The target was a PIN domain-containing protein, or possibly a single domain of it.

Target sequence: MIILDTSFIVAYYNTRDENHERAAELMKTLVNGEYGDLRITDYVFDECMTVMLIRLKSLPETIKIGELIKKSMEIFSVGKEIFEESWILFKRQKETAFSFTDCTTLEVMKKMGMGNIATFDRDFKKVKSINVIGF

The site was a largely helical surface, approached by a three-helix minibinder of 82 residues.

Starting binder: QPETPKERRLRKARKRLAALQQLHADVVNGEEPDLDNPYLLGALSDYDKVMDKGDPDAKEEAAKVLEREIRQVEAVIAKVQQ

Predicted starting complex, target first:
């Protein structure tokens, strides 16, 4: 399985994103199942819908993207346990600038034994236990 | 028996192949394509680029893009079956 973060998904759906071409290239590889199924958290879905609505300025287009994501990706619900562990991680970070959503992604990966993330956020390269696909 | 990871990968690849073949046929036949198919995820970037550019030969160029996408998925199916 591979988890995707907001930076990757927004780059894929926003043709004006500086990482759009790289995201499109990588998505071709990801959908072929080299790393298994695509997964995101519900917090990432939330961020994606919020950012895409702002960028596209079109509710119908944003809904279409949301429906495609829901049909093509597995969405993991962040629960109370992961929320609390993510808050601890968020408070303790020293050499990174992870959002709280990034922390929930890392805690989901840890809990589910996932080693692969697709992202353009270089701070994930600082986490030694994961393999970063993006750059 | 539950589906193995290999069986799951092949099943999804075959669905993606079928979706691409249908899109290709619609483009070649001048019919309205269904671009909302989730099995087209990751396959439409080059297609959309060609169609958005709007050159007079956009549909012919799009058909060639889809033929390459089809060959890529066929190669994945062959590789996974080994």
């Amino acid at each position: 399985m591979i988890i995707l973060d907001t930076s990757f998904i927004v780059a894929y759906y926003n043709t004006r994103d500086e990482n759009h071409e790289r995201a499109a290239e990588l998505m071709k590889t990801l959908v072929n199942g080299e790393y298994g199924d695509l997964r995101i958290t519900d917090y990432v879905f939330d961020e994606c819908m919020t950012v895409m609505l702002i960028r596209l300025k079109s509710l119908p287009e944003t809904i279409k993207i949301g429906e495609l994501i829901k049909k093509s990706m597995e969405i993991f619900s962040v629960g109370k346990e992961i929320f609390e562990e993510s808050w601890i991680l968020f408070k303790r970070q020293k050499e990174t600038a992870f959002s709280f959503t990034d922390c929930t992604t890392l805690e989901v990966m840890k809990k589910m034994g996932m080693g692969n993330i697709a992202t353009f956020d270089r701070d994930f390269k600082k986490v030694k236990s994961i393999n970063v696909i993006g750059f | 028996q539950p589906e193995t990871p290999k069986e799951r990968r092949l099943r999804k690849a075959r669905k993606r192949l079928a979706a691409l073949q249908q899109l290709h046929a619609d483009v070649v036949n001048g019919e309205e394509p269904d671009l909302d198919n989730p099995y087209l995820l990751g396959a439409l970037s080059d297609y959309d680029k060609v169609m958005d550019k709007g050159d007079p030969d956009a549909k012919e160029e799009a058909a060639k893009v889809l033929e390459r996408e089809i060959r890529q998925v066929e190669a994945v199916i062959a590789k996974v079956q080994q």

On the target, the site included the nonpolar side chains of Y12, A24, M27, V31 and L68, the charged E21, K28, K64 and K71, and a helix end at N32 leading into a loop with G33, E34 and D37. The binder's first helix lay against that helix end and loop, its second crossed target Y12 and M27, and its third passed target K28 and N32. All structures and binding effects described here were computed, not measured.

## Design 1

With R16→Q/D36→Q/Q72→N, the complex was predicted to be far more loosely bound than the start. Binder R16 had rested on target V31 and hydrogen-bonded to its backbone, D36 had leaned on target K64, and Q72 had only grazed target K28. The variant had no reliable pose, so its contacts could not explain the loss. The start remained the running best.

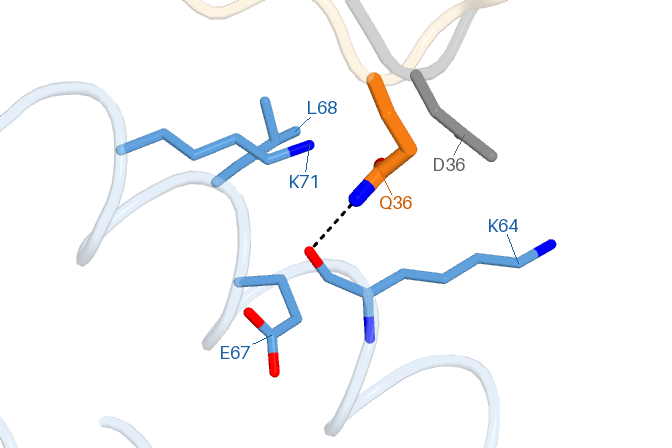
D36→Q near target K64, E67, L68 and K71, with the old side chain gray, the new one orange and target residues blue. Only one of the repeated predictions is pictured each time, with dashes for its possible hydrogen bonds; the description keeps to bonds found in a majority of the models.

## Design 2

Due to A13→L/D36→Q/Q72→N, the modelled interaction was reinforced. Binder L13 reached target N32, which alanine had not steadily touched. The longer, neutral Q36 kept target K64 and added L68, while N72 withdrew from target K28. Extra packing plausibly helped. Since two edits were shared with design 1, the difference between them lay at binder positions 13 and 16. This became the running best.

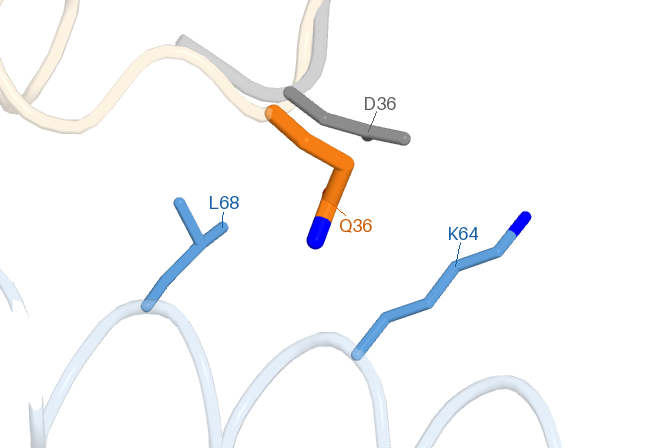
D36→Q with target K64 and L68.

## Design 3

Given Q36→R/N37→D, the binder was expected to bind the target worse. Binder R36 gave up the packing on target K64 and only brushed L68, and D37 lost asparagine's faint contact with target L68. Arginine may be a poor neighbour for a lysine, though neither edit was tested alone. Both were dropped.

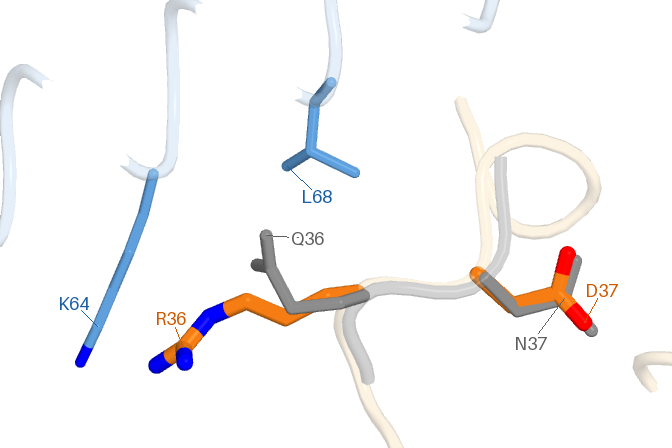
Q36→R/N37→D with target K64 and L68.

## Design 4

For L13→F/K49→R, the predicted result was a large loss relative to the running best. Binder L13 had packed against target N32, and K49 had formed a salt bridge with target E21. Both replacements kept the general chemistry but added bulk. With no dependable pose, crowding was only a guess, and the edits were discarded.

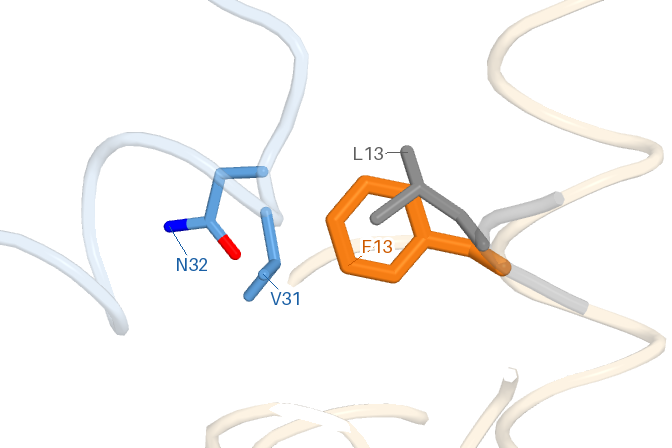
L13→F with target V31 and N32.

## Design 5

The K15→A/S45→P variant was predicted to bind more strongly than the running best. Binder position 15 made no steady target contact either way. In the second helix, S45 had barely reached target A24, whereas P45 packed against both A24 and Y12. Proline's compact nonpolar ring suits an aromatic neighbour, making it the likelier contributor, although it was not isolated. Both edits were carried forward.

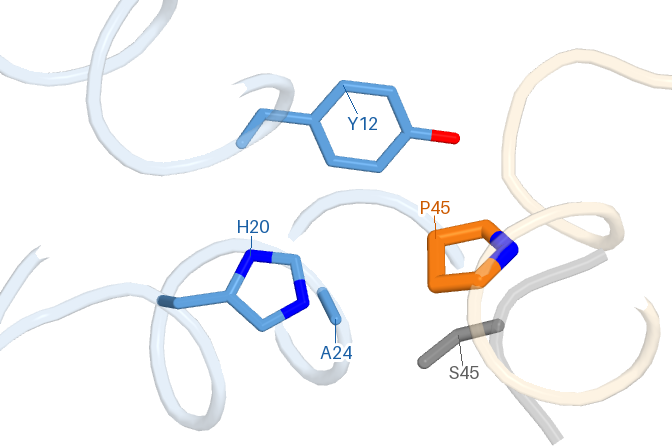
S45→P with target Y12, H20 and A24.

## Design 6

With R16→Q/D48→N/K64→R, the complex seemed more tightly bound in the prediction. Binder Q16 still packed on target V31, but its amide hydrogen-bonded to target N32, replacing arginine's bond to the V31 backbone. Binder positions 48 and 64 stayed out of steady contact. The backbone hydrogen bond to target Y12 passed from binder G42 to L41, which lost its packing on target V31.

R16→Q had also been part of design 1, so its effect apparently depended on the surrounding sequence. This design became the running best.

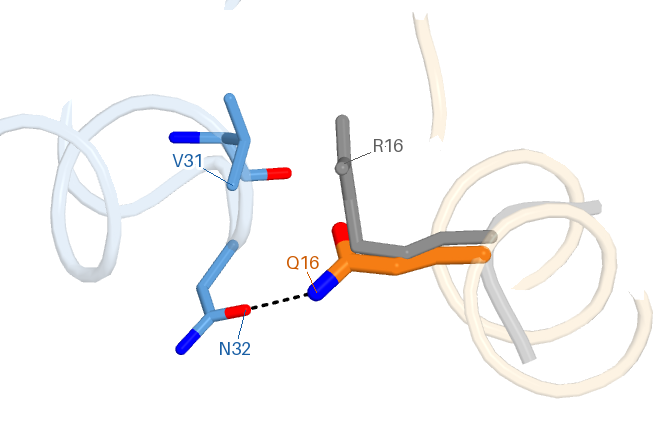
R16→Q with target V31 and N32.

## Design 7

Due to P38→M/G42→L/E69→P, the predicted interaction was severely undermined, and no credible pose emerged. Binder P38 had sat against target K71 and S72, G42 had lain close to target A24, M27, K28 and V31, and E69 had paired with target K28. Leucine may not fit where glycine did, and proline can disrupt a helix. None of the edits was kept.

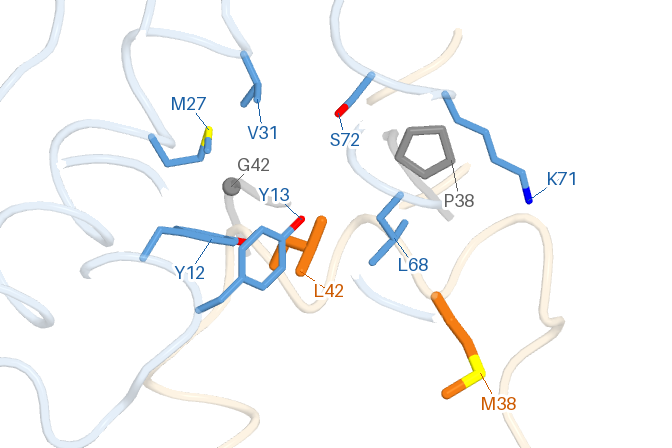
G42→L and P38→M laid onto the earlier pose, with target Y12, M27, V31, K71 and S72 among the residues drawn.

## Design 8

If given K12→F/K49→I, the binder was expected to bind much worse. Two salt bridges disappeared, from binder K12 to target D37 and from K49 to target E21. F12 settled on target N32 and G33, while I49 only grazed target T15. Binder R8 also lost target D37, and R9 lost its hydrogen bonds to the target backbone. A few new contacts apparently could not replace this polar network, and the running best stood.

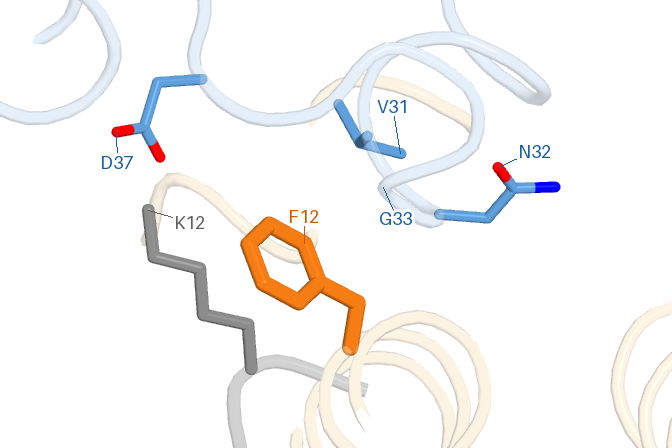
K12→F with target V31, N32, G33 and D37.

## Design 9

For L13→N/Q16→Y/V76→A, predicted binding fell far below the running best. All three positions had touched target N32. The polar N13 now scarcely met it, A76 fell short, and Y16 held neither N32 nor V31. Binder R9 lost its backbone hydrogen bonds too. This suggested that enclosing the target's helix end mattered, and the edits were dropped.

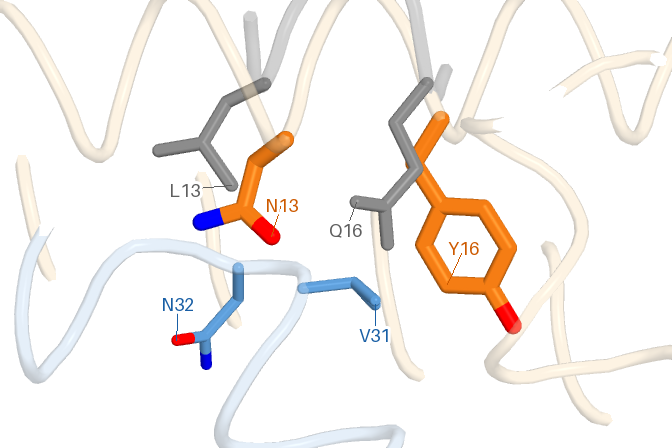
Q16→Y and L13→N with target V31 and N32.

## Design 10

The L13→F/L41→V/L44→Y variant was predicted to bind far more weakly than the running best and was set aside. Binder L41 had packed on target Y12 and M27, L44 had skimmed target Y12, and L13 had covered target N32. Valine has less reach than leucine, and the aromatics need more room, but no trustworthy pose was available to check either idea. As in design 4, F13 was not tested alone.

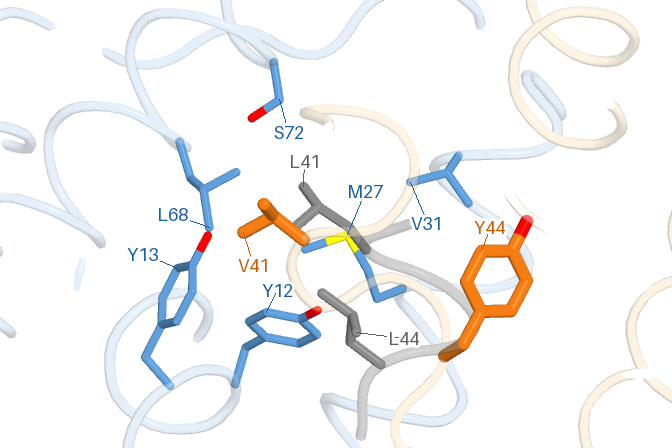
L41→V and L44→Y laid onto the earlier pose, with target Y12, Y13, M27 and V31 among the residues drawn.

## Design 11

With K12→Q/L41→T/D46→V, the modelled complex seemed much more loosely bound and had no convincing pose. The edits removed the charges that paired binder K12 with target D37 and D46 with target K28. They also put a short, polar side chain where L41 had met target Y12 and M27. Any of these could have hurt, and none was retained.

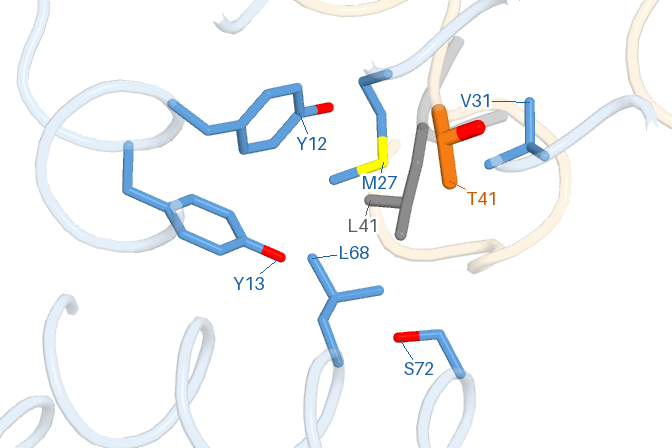
L41→T laid onto the earlier pose, with target Y12, Y13, M27 and V31 among the residues drawn.

## Design 12

Under Q16→M/E69→Y, the predicted interaction was essentially undisturbed. Binder M16 kept the packing on target V31 but lost the hydrogen bond to N32. Y69 still packed on target K28 and exchanged glutamate's salt bridge for a hydrogen bond. Neither original polar contact seemed indispensable when packing survived, though opposing effects could have cancelled. The running best was unchanged.

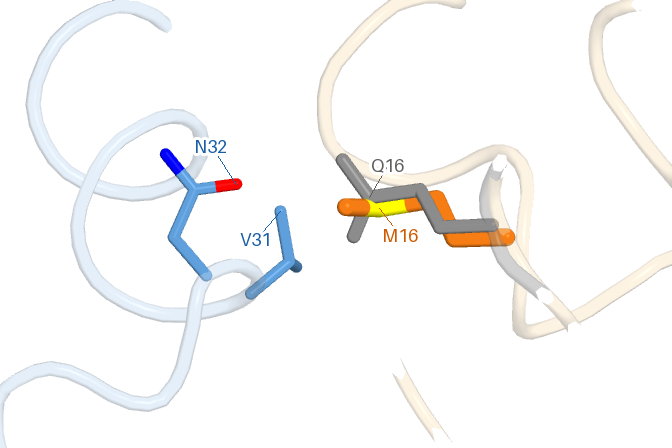
Q16→M with target V31 and N32.

## Design 13

Given R9→H/Q16→K, the binder was expected to bind far worse. Binder R9 had hydrogen-bonded to the backbones of target N32 and G33 and formed a salt bridge with E34. The shorter H9 kept only the N32 bond and packing on G33. K16 retained glutamine's contacts and added a bond to the target K28 backbone, so suspicion fell more on position 9. Binder Q36 and V76 also lost packing, and both edits were dropped.

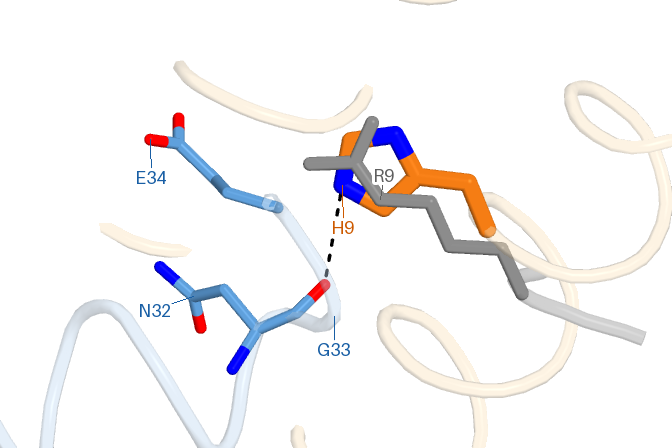
R9→H with target N32, G33 and E34.

## Design 14

For R9→K/K49→Y, the computed result was a large loss in binding. Binder K9 preserved the salt bridge to target E34 but neither backbone hydrogen bond, suggesting that charge alone could not replace arginine's branched set of donors. Y49 lost target E21, and binder R8 lost target D37, so blame could not be assigned to one position. The running best held.

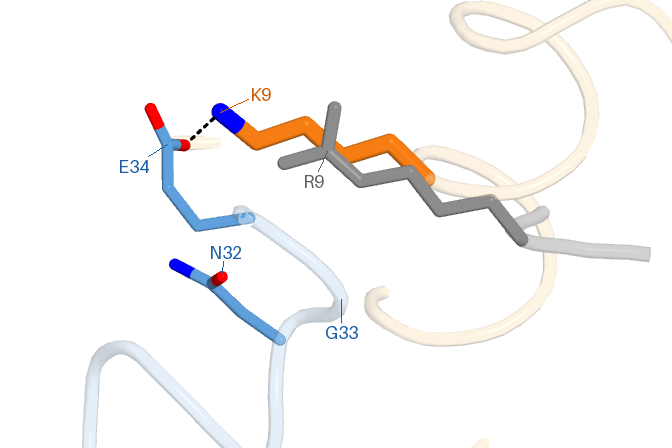
R9→K with target N32, G33 and E34.

## Design 15

The D46→A/V76→H variant was predicted to bind far more weakly than the running best. Binder A46 could not form aspartate's salt bridge with target K28, and H76 only brushed target N32, where valine had packed. Binder R8 lost target D37 and R9 lost its backbone bonds, hinting that the first helix had shifted despite being unedited. Neither edit was kept.

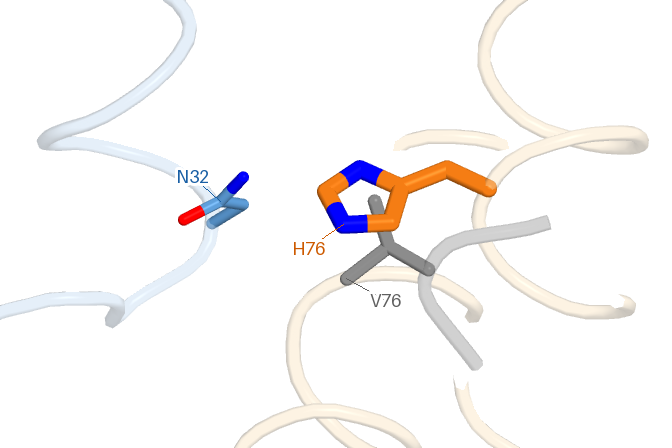
V76→H with target N32.

## Design 16

With D46→E/E69→R, the complex seemed far more loosely bound in the model, which found no reliable pose. Both original binder acids had formed salt bridges with target K28. One was now longer and the other reversed in charge. Repulsion between binder R69 and that lysine was a plausible cause, and the pair was discarded.

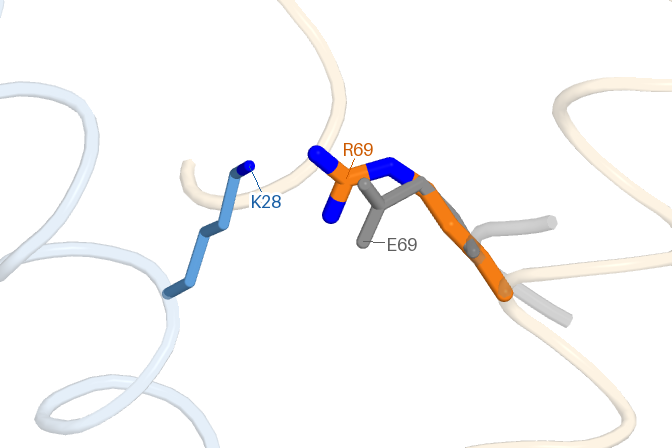
E69→R with target K28.

## Design 17

Due to P38→S/P45→M/E69→W, the predicted interaction was badly undermined. Binder P38 had packed on target K71 and S72, P45 on target Y12 and A24, and E69 on target K28. Losing both prolines may have altered the second helix's fit, but the uncertain pose left the cause open. The edits were dropped.

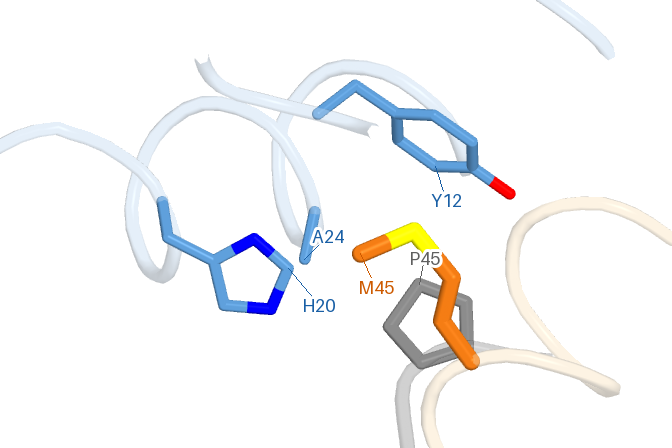
P45→M laid onto the earlier pose, with target Y12, H20 and A24.

## Design 18

If given R9→E/K12→N, the binder was expected to bind much worse. The salt bridges to target E34 and D37 from these positions vanished, along with R9's backbone bonds, leaving only glancing contacts around target N32. An acid facing an acidic loop was probably unfavorable. Binder K49 also lost target E21, and the running best stood.

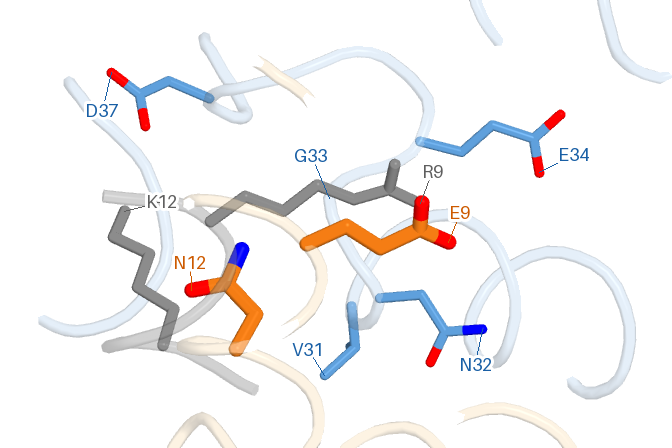
R9→E/K12→N with target V31, N32, G33, E34 and D37.

## Design 19

For R8→K/P45→D/E69→P, the prediction was a large loss relative to the running best. Binder K8 kept the salt bridge to target D37. D45 stayed on target A24 and hydrogen-bonded to H20, but left Y12 and brought a negative charge close to target E21. P69 lost target K28 entirely. The latter two edits seemed the likelier causes, and none was kept.

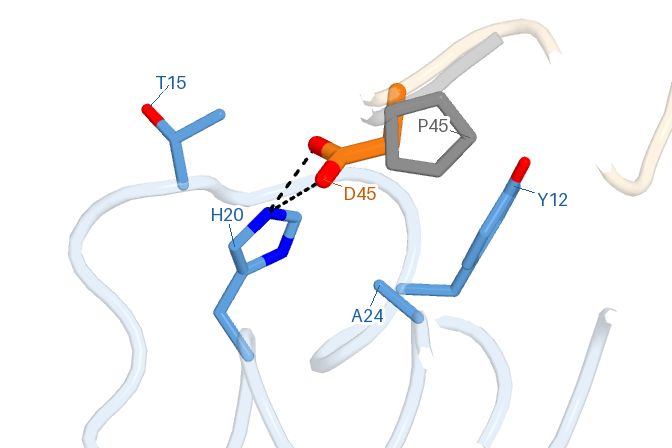
P45→D with target Y12, T15, H20 and A24.

## What the predictions favored

The overall best was design 6, predicted to bind far better than the start, with a confidently modelled interface. It carried A13→L/K15→A/R16→Q/D36→Q/S45→P/D48→N/K64→R/Q72→N.

Final binder: QPETPKERRLRKLRAQLAALQQLHADVVNGEEPDLQNPYLLGALPDYNKVMDKGDPDAKEEAARVLEREIRNVEAVIAKVQQ

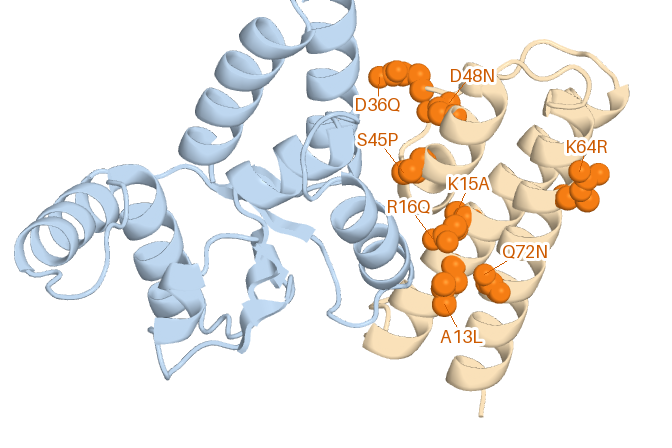
The final complex, with the target pale blue, the binder pale orange and side chains that differ from the start as orange spheres.

At the target's acidic loop, the predictions favored positive residues at binder positions 8 and 12 for D37, and arginine at 9 to reach both the backbone and E34. Around target V31 and N32, they favored binder L13 and V76, with glutamine or possibly methionine at 16.

Across target Y12, A24 and M27, the preferred fit came from binder L41, a tiny G42 and a compact P45. Binder Q36 and P38 covered target K64, L68, K71 and S72. Target E21 was best met by lysine at binder position 49, and target K28 by aspartate at 46 with glutamate or possibly tyrosine at 69.

Because edits came in groups, the warnings are inferences. The predictions argued against placing like charges together, stripping the first helix of its basic residues, shortening binder L41, adding bulk at positions 13 or 42, and putting proline at 69.